# A Helical Minibinder on a Globin-Sensor Domain: A Case Study in Recognition

The target is a globin-sensor domain-containing protein from leotiomyceta.

Target sequence: MYADPPRTMERVSRRDIFTSLPARIQWLHSFLEFGTDDVQALISGQKYIKAVIPAIVNIVYKKLLKYDITARVFTTRDSRDEGPVESWPTEDSAQIEHRKMFLRWYLTKLNSDCTRRDTYAGVVSESAQWYRLL

Starting binder sequence: QKSPAEPLREWGRKDPKKARRLFRIEFIALILLANGNDNDDDDDDDNYLPMLLIAITFLHVLEKIVEEDEEEQ

In silico complex, binder last:
């Protein structure tokens, strides 16, 4: 026996979310309560965040490589392979340098497009577009 | 000794609610990147966990930067 949803549960059309990018974005903004204050925070803070991105990216990876339990996530290619680690990544490893470059690029892009229309909505929309095209 | 973080601290001190809101936005953008990063191509989830840890650690570092300024109050 299947139950009806509770009366307090809001229904969201699966068809709308999976077939309409505008509907998906609108629901996402409603779910996150994203509004004018968020846009204002992005616009007013973008230059300050961009100034620290290179340093914070370095600190993030330094912290994650400090312990084997967190550094291991960069060594596992297959969740079914639990063998010993052949080599531990370091801050100079090619993989880590590539990850740092990508993270710097993404965060810089996020904080640079704020001067056009709906910057946060643009980042979310671009992510949803890439997901849909895949 | 000039730190690139000092302008961010000063900006966040003037309006702490706006700073927390900005940091939440940066965190959510990283979570969306982790969720949208090629989930259909590979069931190994090799990129999801690293990106999640990166997002959590990034938020922690951002909060720590602002906390240093709050000690003056």
């Amino acid at each position: 026996m299947y139950a009806d949803p509770p009366r307090t549960m809001e229904r969201v059309s699966r068809r709308d979310i999976f077939t309409s990018l505008p509907a998906r974005i609108q629901w996402l903004h409603s779910f996150l309560e994203f509004g004018t204050d968020d846009v204002q925070a992005l616009i007013s803070g973008q230059k300050y965040i961009k100034a620290v991105i290179p340093a914070i990216v370095n600190i993030v990876y330094k912290k994650l490589l400090k312990y084997d339990i967190t550094a291991r996530v960069f060594t596992t290619r297959d969740s079914r392979d639990e063998g010993p680690v052949e080599s531990w990544p370091t801050e100079d490893s090619a993989q880590i340098e590539h990850r740092k470059m990508f993270l710097r690029w993404y965060l810089t892009k996020l904080n640079s497009d704020c001067t056009r229309r709906d910057t946060y909505a643009g980042v979310v929309s671009e992510s949803a577009q890439w997901y849909r095209l895949l | 000794q000039k730190s690139p973080a000092e302008p961010l601290r000063e900006w966040g001190r003037k309006d702490p609610k706006k700073a927390r809101r900005l940091f939440r936005i940066e965190f959510i953008a990283l979570i969306l990147l982790a969720n949208g990063n090629d989930n259909d191509d590979d069931d190994d989830d090799d990129n999801y966990l690293p990106m999640l840890l990166i997002a959590i650690t990034f938020l922690h570092v951002l909060e720590k930067i602002v906390e240093e300024d709050e000690e003056e109050q």

Every structure and every outcome described here is a model's prediction; nothing has been measured in the laboratory.

## 1. I25E/L53N

In silico, the I25E/L53N variant's affinity declines sharply relative to the incumbent, here the starting design. Binder I25, in helix 2, packs against target F34, D38, L42 and Y120; binder L53, in helix 3, packs against target L64 and V73. With both mutations the model no longer places the interface dependably, so no new contacts can be read. A plausible reason is that a charged and a polar side chain replace two greasy ones on largely hydrophobic patches. The pair cannot be separated, and the incumbent stays.

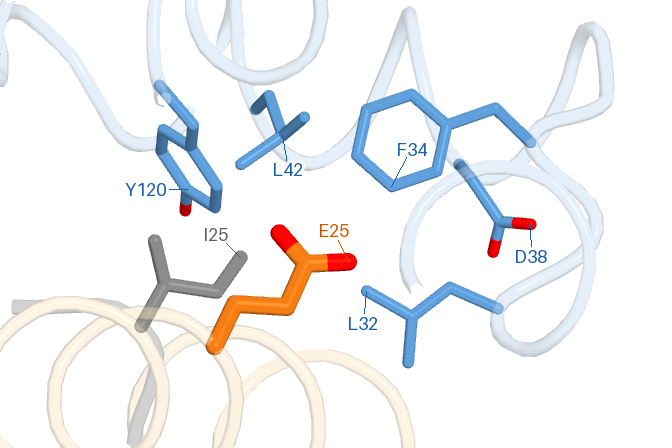
Binder I25E, with the old side chain gray, the new one orange and target residues L32, F34, D38, L42 and Y120 blue. Only one of the repeated predictions is pictured each time, with dashes for its possible hydrogen bonds; the discussion ignores those that don't recur across predictions.

## 2. L22Y/D46E

Predicted affinity for the L22Y/D46E variant goes down, and the incumbent is retained. Binder L22, in helix 2, packs on target A41, L42, G45 and I49. Tyrosine keeps all four, adds Q46 and hydrogen-bonds to N111. In the loop before helix 3, E46 still packs on target R77, as D46 did. Nearby, binder F23 loses I49 and L30 loses L107, while E26 gains L110. The larger ring may disturb its neighbours, but the contacts alone do not settle the matter.

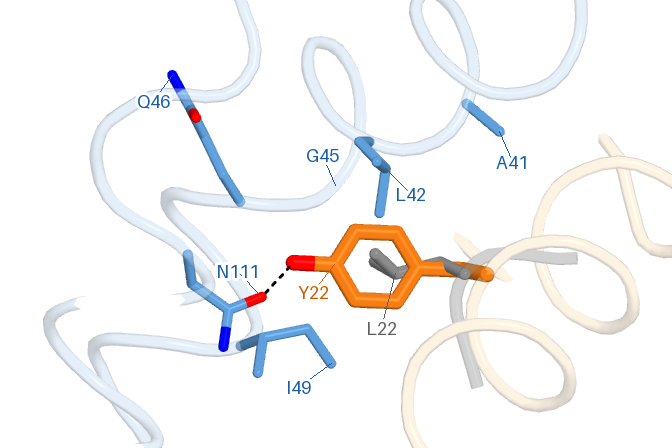
Binder L22Y beside target residues A41, L42, G45, Q46, I49 and N111.

## 3. R21H/E26R

Against the incumbent, the R21H/E26R variant loses on predicted affinity by a wide margin, so the starting design remains in place. Both positions lie in helix 2. Binder R21 packs on target D37 and forms a salt bridge with target D38; binder E26 hydrogen-bonds to target N111. The mutant interface is not modelled reliably enough to list its contacts. Histidine is shorter than arginine and mostly uncharged at neutral pH, so a weakened pairing with D38 may contribute. The share owed to E26R is unknown.

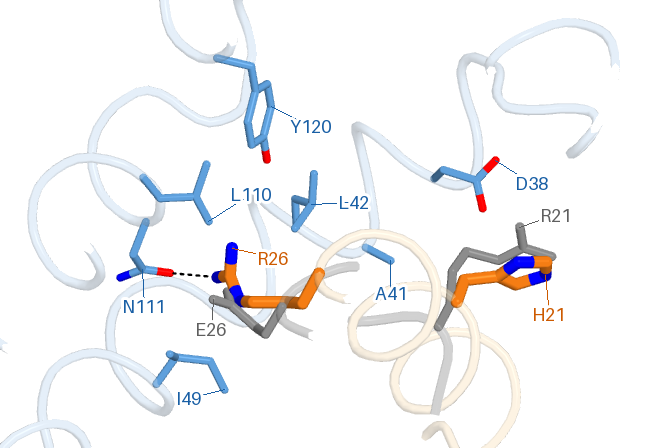
Binder R21H and E26R with target residues D38, A41, L42, I49, L110, N111 and Y120.

## 4. E26N/I54Y

Predicted binding with E26N/I54Y holds at about the incumbent's level, and the incumbent is kept. In helix 2, N26 preserves the hydrogen bond to target N111 that E26 made. In helix 3, binder I54 packs on target V60, Y61 and L103; Y54 keeps these and adds L64. Elsewhere binder P4 gains A51 while L8 loses I49. Asparagine is shorter and uncharged but still polar, which probably explains why the link to N111 survives.

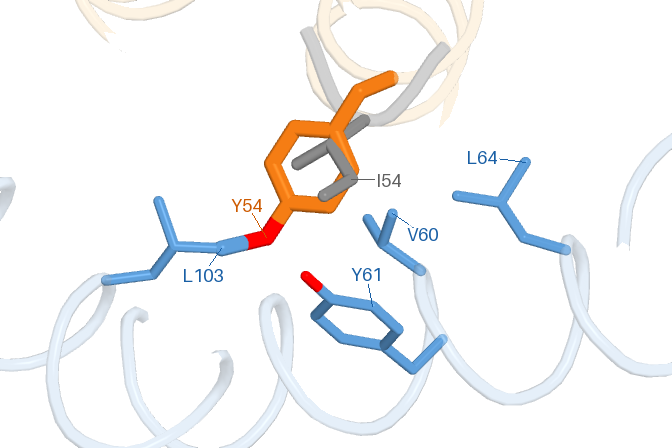
Binder I54Y with target residues V60, Y61, L64 and L103.

## 5. L8Y/L30G

With L8Y/L30G in place, predicted binding to the target is much weaker than for the incumbent, which stands. Binder L8, in helix 1, packs on target Y48, I49 and V52. Binder L30, in helix 2, packs on target Y106 and L107. The mutant complex has no dependable modelled interface. Glycine has no side chain to fill the space beside Y106 and L107, a likely cost, though the effect of L8Y is not isolated.

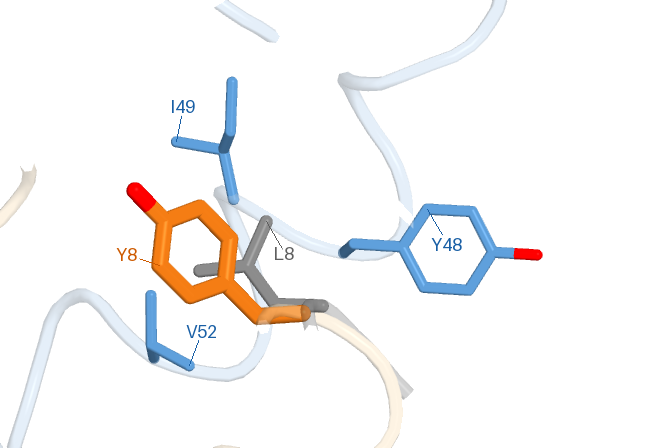
Binder L8Y with target residues Y48, I49 and V52.

## 6. I25V/P50E

I'd call I25V/P50E neutral for binding the target, on the model's prediction; the incumbent is unchanged. In helix 2, V25 keeps target F34 and Y120 but gives up D38 and L42. At the start of helix 3, binder P50 packs on target V73 and F74. E50 keeps F74, loses V73, and gains a salt bridge with R99 and a hydrogen bond to Y131. The new polar contacts may offset the lost packing.

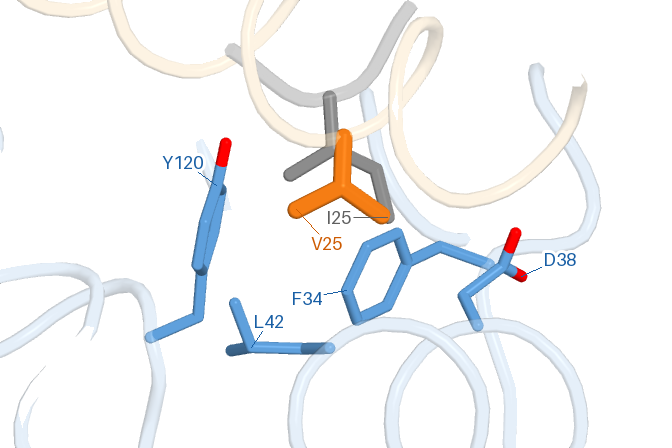
Binder I25V with target residues F34, D38, L42 and Y120.

## 7. L32I/F58M

In silico, the L32I/F58M variant's affinity is on par with the incumbent's, and no mutation is carried forward. Binder L32, in helix 2, packs on target L28 and V124; I32 keeps only V124. Binder F58, in helix 3, packs on target I56, V60 and L107; M58 loses V60. Binder L30 also loses L107, and I65 loses I56. Both replacements remain hydrophobic, which may be why these losses cost little.

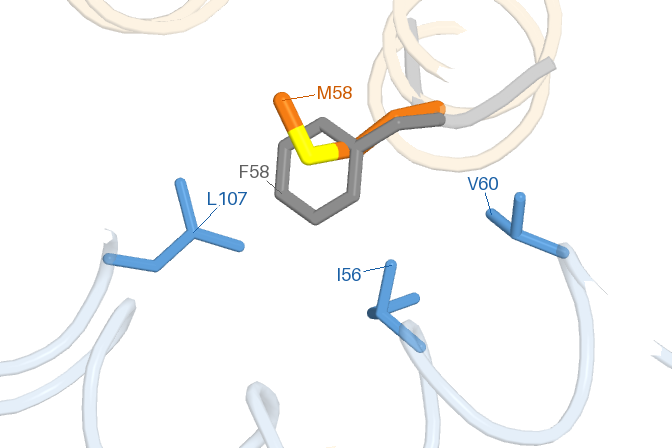
Binder F58M with target residues I56, V60 and L107.

## 8. K14R/E26N

Predicted affinity for the K14R/E26N variant goes up, and this design becomes the incumbent. Binder K14, in helix 1, has no steady target contact; R14 makes only a light one with target Y48. In helix 2, N26 again keeps E26's hydrogen bond to target N111. Binder K18 gains S44, but L8 loses I49, I25 loses F34 and D46 loses R77. These contacts do not explain the gain, and neither mutation can claim it alone.

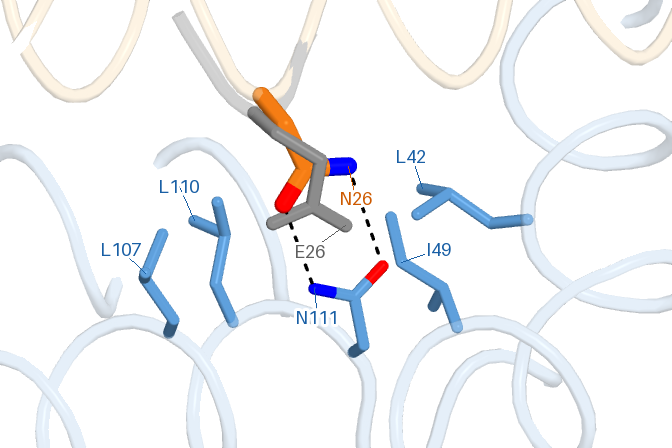
Binder E26N with target residues L42, I49, L107, L110 and N111.

## 9. W11F/K18L

Against the new incumbent, the W11F/K18L variant ties on predicted affinity, so the incumbent stays. Binder W11, in helix 1, packs on target S44, G45 and Y48 and hydrogen-bonds to both the backbone and side chain of S44. F11 keeps the packing but not the hydrogen bonds. Binder K18, in helix 2, packs on target Q40, A41 and S44; L18 retains Q40 and A41. The preserved aromatic packing may compensate for the lost polar contacts.

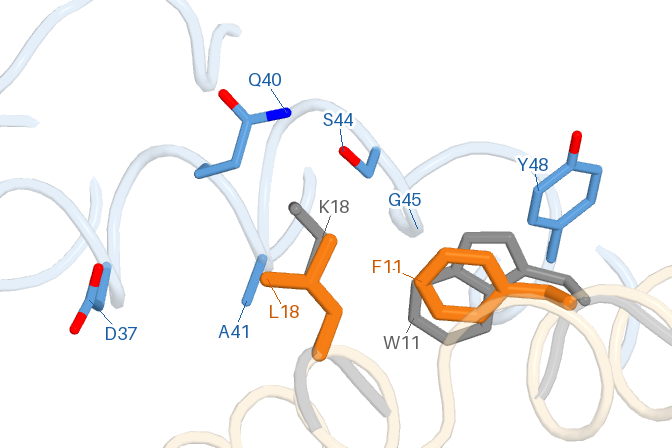
Binder W11F and K18L with target residues D37, Q40, A41, S44, G45 and Y48.

## 10. L33R/D38Q

Predicted binding with L33R/D38Q holds, and the incumbent is kept. Binder L33, in helix 2, packs on target F102, Y106 and S127. R33 still packs on F102 and Y106, adds A128, and hydrogen-bonds to the backbone of S127. In the loop after helix 2, binder D38 packs on target Q129, whereas Q38 only grazes L133. Binder R21 gains a salt bridge with target D37, L32 gains W130 and N35 gains L133. Arginine's long side chain may let it combine packing with a polar contact here.

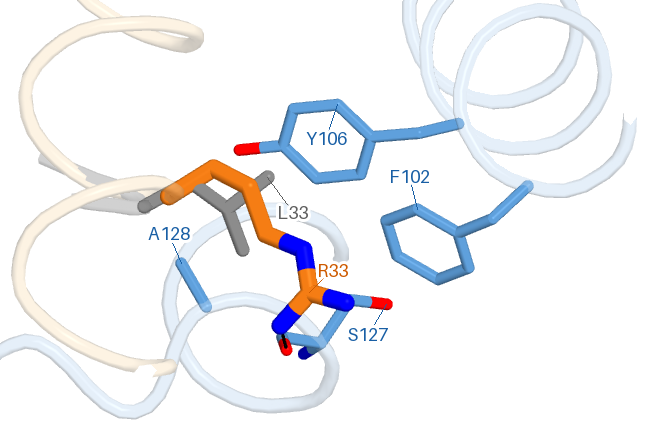
Binder L33R with target residues F102, Y106, S127 and A128.

## 11. I54A/T57V

With I54A/T57V in place, predicted binding to the target is stronger than for the incumbent, and the variant takes over that role. Both positions are in helix 3. Binder I54 packs on target Y61 and L103; the smaller A54 makes only slight contact with V60, Y61 and L64. Binder T57 packs on target V60 and K63, and V57 adds L64. Binder P50 also gains R99. Valine's nonpolar side chain plausibly suits V60 and L64 better than threonine's hydroxyl, but the two mutations are not tested apart.

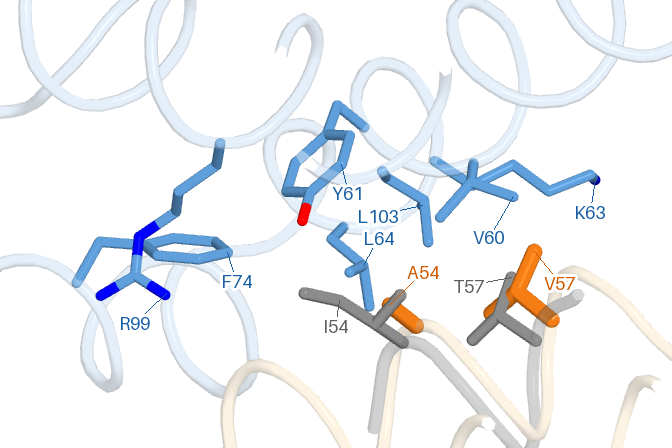
Binder I54A and T57V with target residues V60, Y61, K63, L64, F74, R99 and L103.

## 12. W11F/D45F

I'd call W11F/D45F neutral for binding the target, again as a prediction; the incumbent remains. F11 keeps W11's packing on target S44, G45 and Y48 but loses both hydrogen bonds to S44. In the loop, binder D45 lightly touches target R77, D78 and R80, while F45 has no steady contact. Binder D46 loses its hydrogen bond to the backbone of S79 and its like-charged proximity to D78, and F23 loses I49. New links from binder R14 to Y48 and R24 to D38 may balance the losses.

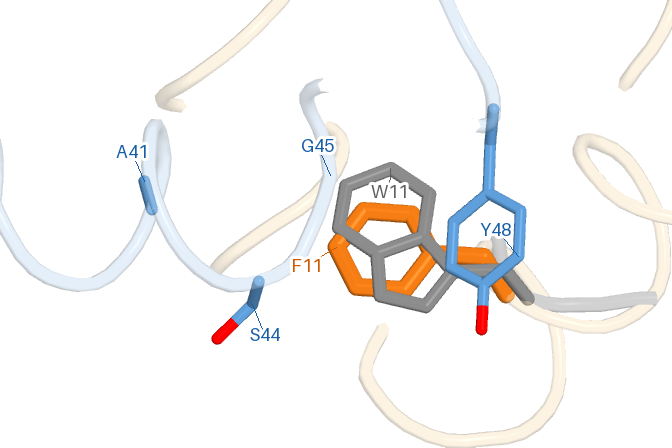
Binder W11F with target residues A41, S44, G45 and Y48.

## 13. N26Y/V57F

In silico, the N26Y/V57F variant's affinity declines greatly relative to the incumbent, which is retained. In helix 2, Y26 keeps N26's hydrogen bond to target N111 and adds packing on I49, L107 and L110. In helix 3, F57 keeps V57's packing on target V60 and K63 but loses L64. Binder R24 gains a salt bridge with target D38. The contacts do not account for so large a drop; both new side chains are much bulkier, so crowding is one possibility.

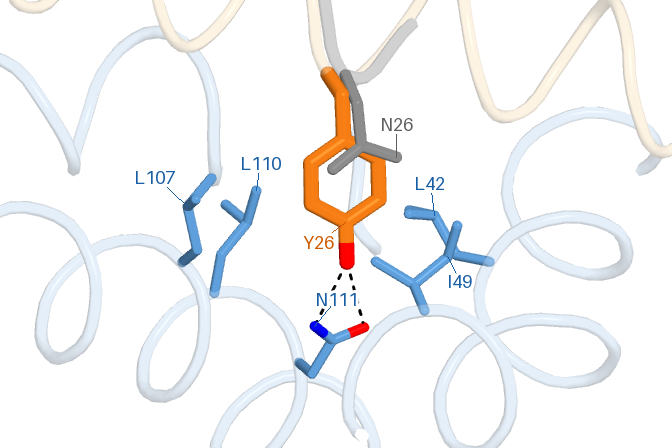
Binder N26Y with target residues L42, I49, L107, L110 and N111.

## 14. L30I/D46N

Predicted affinity for the L30I/D46N variant stays the same, and the incumbent is unchanged. In helix 2, binder L30 packs on target Y106 and L107; I30 keeps L107 and exchanges Y106 for L103. In the loop, binder D46 packs on target D78 and S79 and hydrogen-bonds to S79's backbone and side chain, but its negative charge lies near that of D78. N46 has no steady contact. Relief from that like-charge proximity may offset the lost hydrogen bonds.

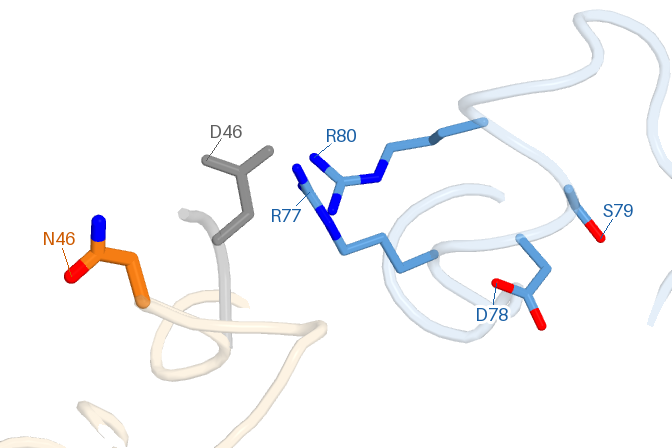
Binder D46N with target residues R77, D78, S79 and R80.

## 15. K18L/D46N

Against the incumbent, the K18L/D46N variant ties on predicted affinity, and the incumbent stays. L18 keeps K18's packing on target Q40 and A41 but loses S44. N46 gives up D46's contacts with target D78 and S79, making only a faint one with L133. Binder L32 gains W130. Leucine can still pack at position 18 without lysine's charge, a likely reason the change is tolerated.

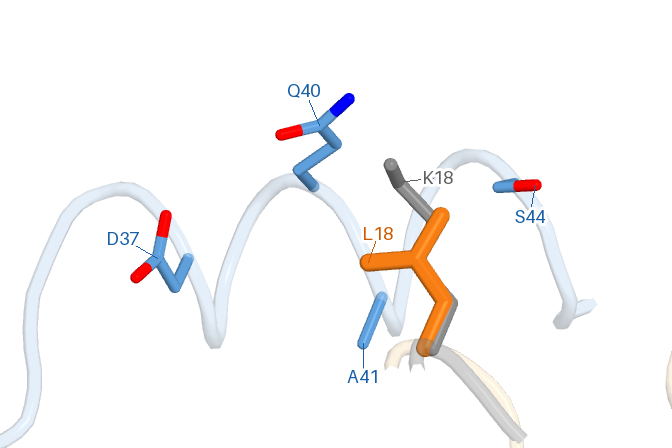
Binder K18L with target residues D37, Q40, A41 and S44.

## 16. P50Y/L53E

Predicted binding with P50Y/L53E worsens, and the incumbent is kept. At the start of helix 3, Y50 retains P50's packing on target V73 and F74, adds Y61 and L64, and loses R99. Binder L53 packs on target L64 and V73; E53 makes only marginal contact with L64 and T70. Binder I25 loses D38, L49 loses V73 and V57 loses L64. A charged side chain in place of leucine probably suits this hydrophobic patch poorly, though P50Y may also contribute.

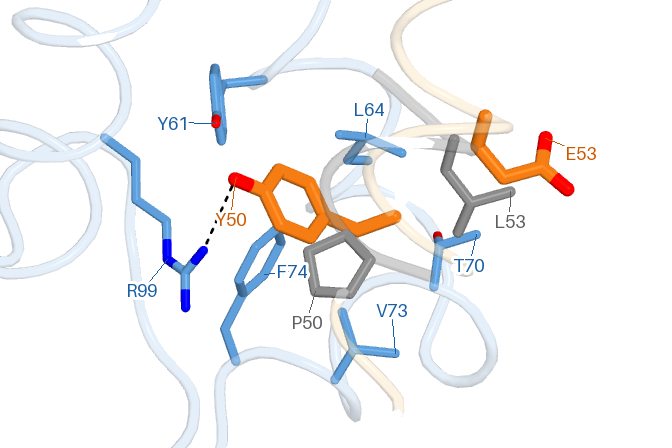
Binder P50Y and L53E with target residues Y61, L64, T70, V73, F74 and R99.

## The final design and what this target wants

The best design by prediction carries K14R, E26N, I54A and T57V, and is predicted to bind better than the start.

Final binder sequence: QKSPAEPLREWGRRDPKKARRLFRINFIALILLANGNDNDDDDDDDNYLPMLLAAIVFLHVLEKIVEEDEEEQ

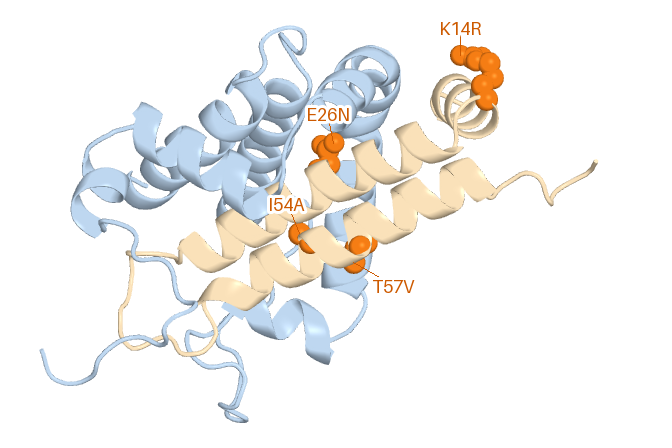
The whole final complex, with the target pale blue, the binder pale orange and the side chains that differ from the start shown as orange spheres.

The predictions favor a mostly hydrophobic interface built on helices 2 and 3, with helix 1 adding contacts around target Y48. Binder position 25 should stay hydrophobic: valine is tolerated, while glutamate appears only in a pair that fares far worse. Position 53 favors leucine beside target L64 and V73; both polar replacements belong to losing pairs. Positions 30, 32 and 58 accept other hydrophobic side chains, but glycine at 30 is best avoided.

Size matters too, though less certainly. Asparagine at 26 keeps the hydrogen bond to target N111 and appears in a tie and a gain; arginine and tyrosine there accompany large losses. Valine at 57 with alanine at 54 is favored, whereas phenylalanine at 57, tested alongside tyrosine at 26, is not. Leucine at 22 and 8 is the safer choice over tyrosine.

Polar contacts are selective. Arginine at 21 is worth keeping opposite target D37 and D38, while arginine at 33 is tolerated. Phenylalanine at 11, leucine at 18 and asparagine at 46 each tie twice despite losing hydrogen bonds or packing. Since every trial combines two mutations, these remain preferences to test singly, not settled rules.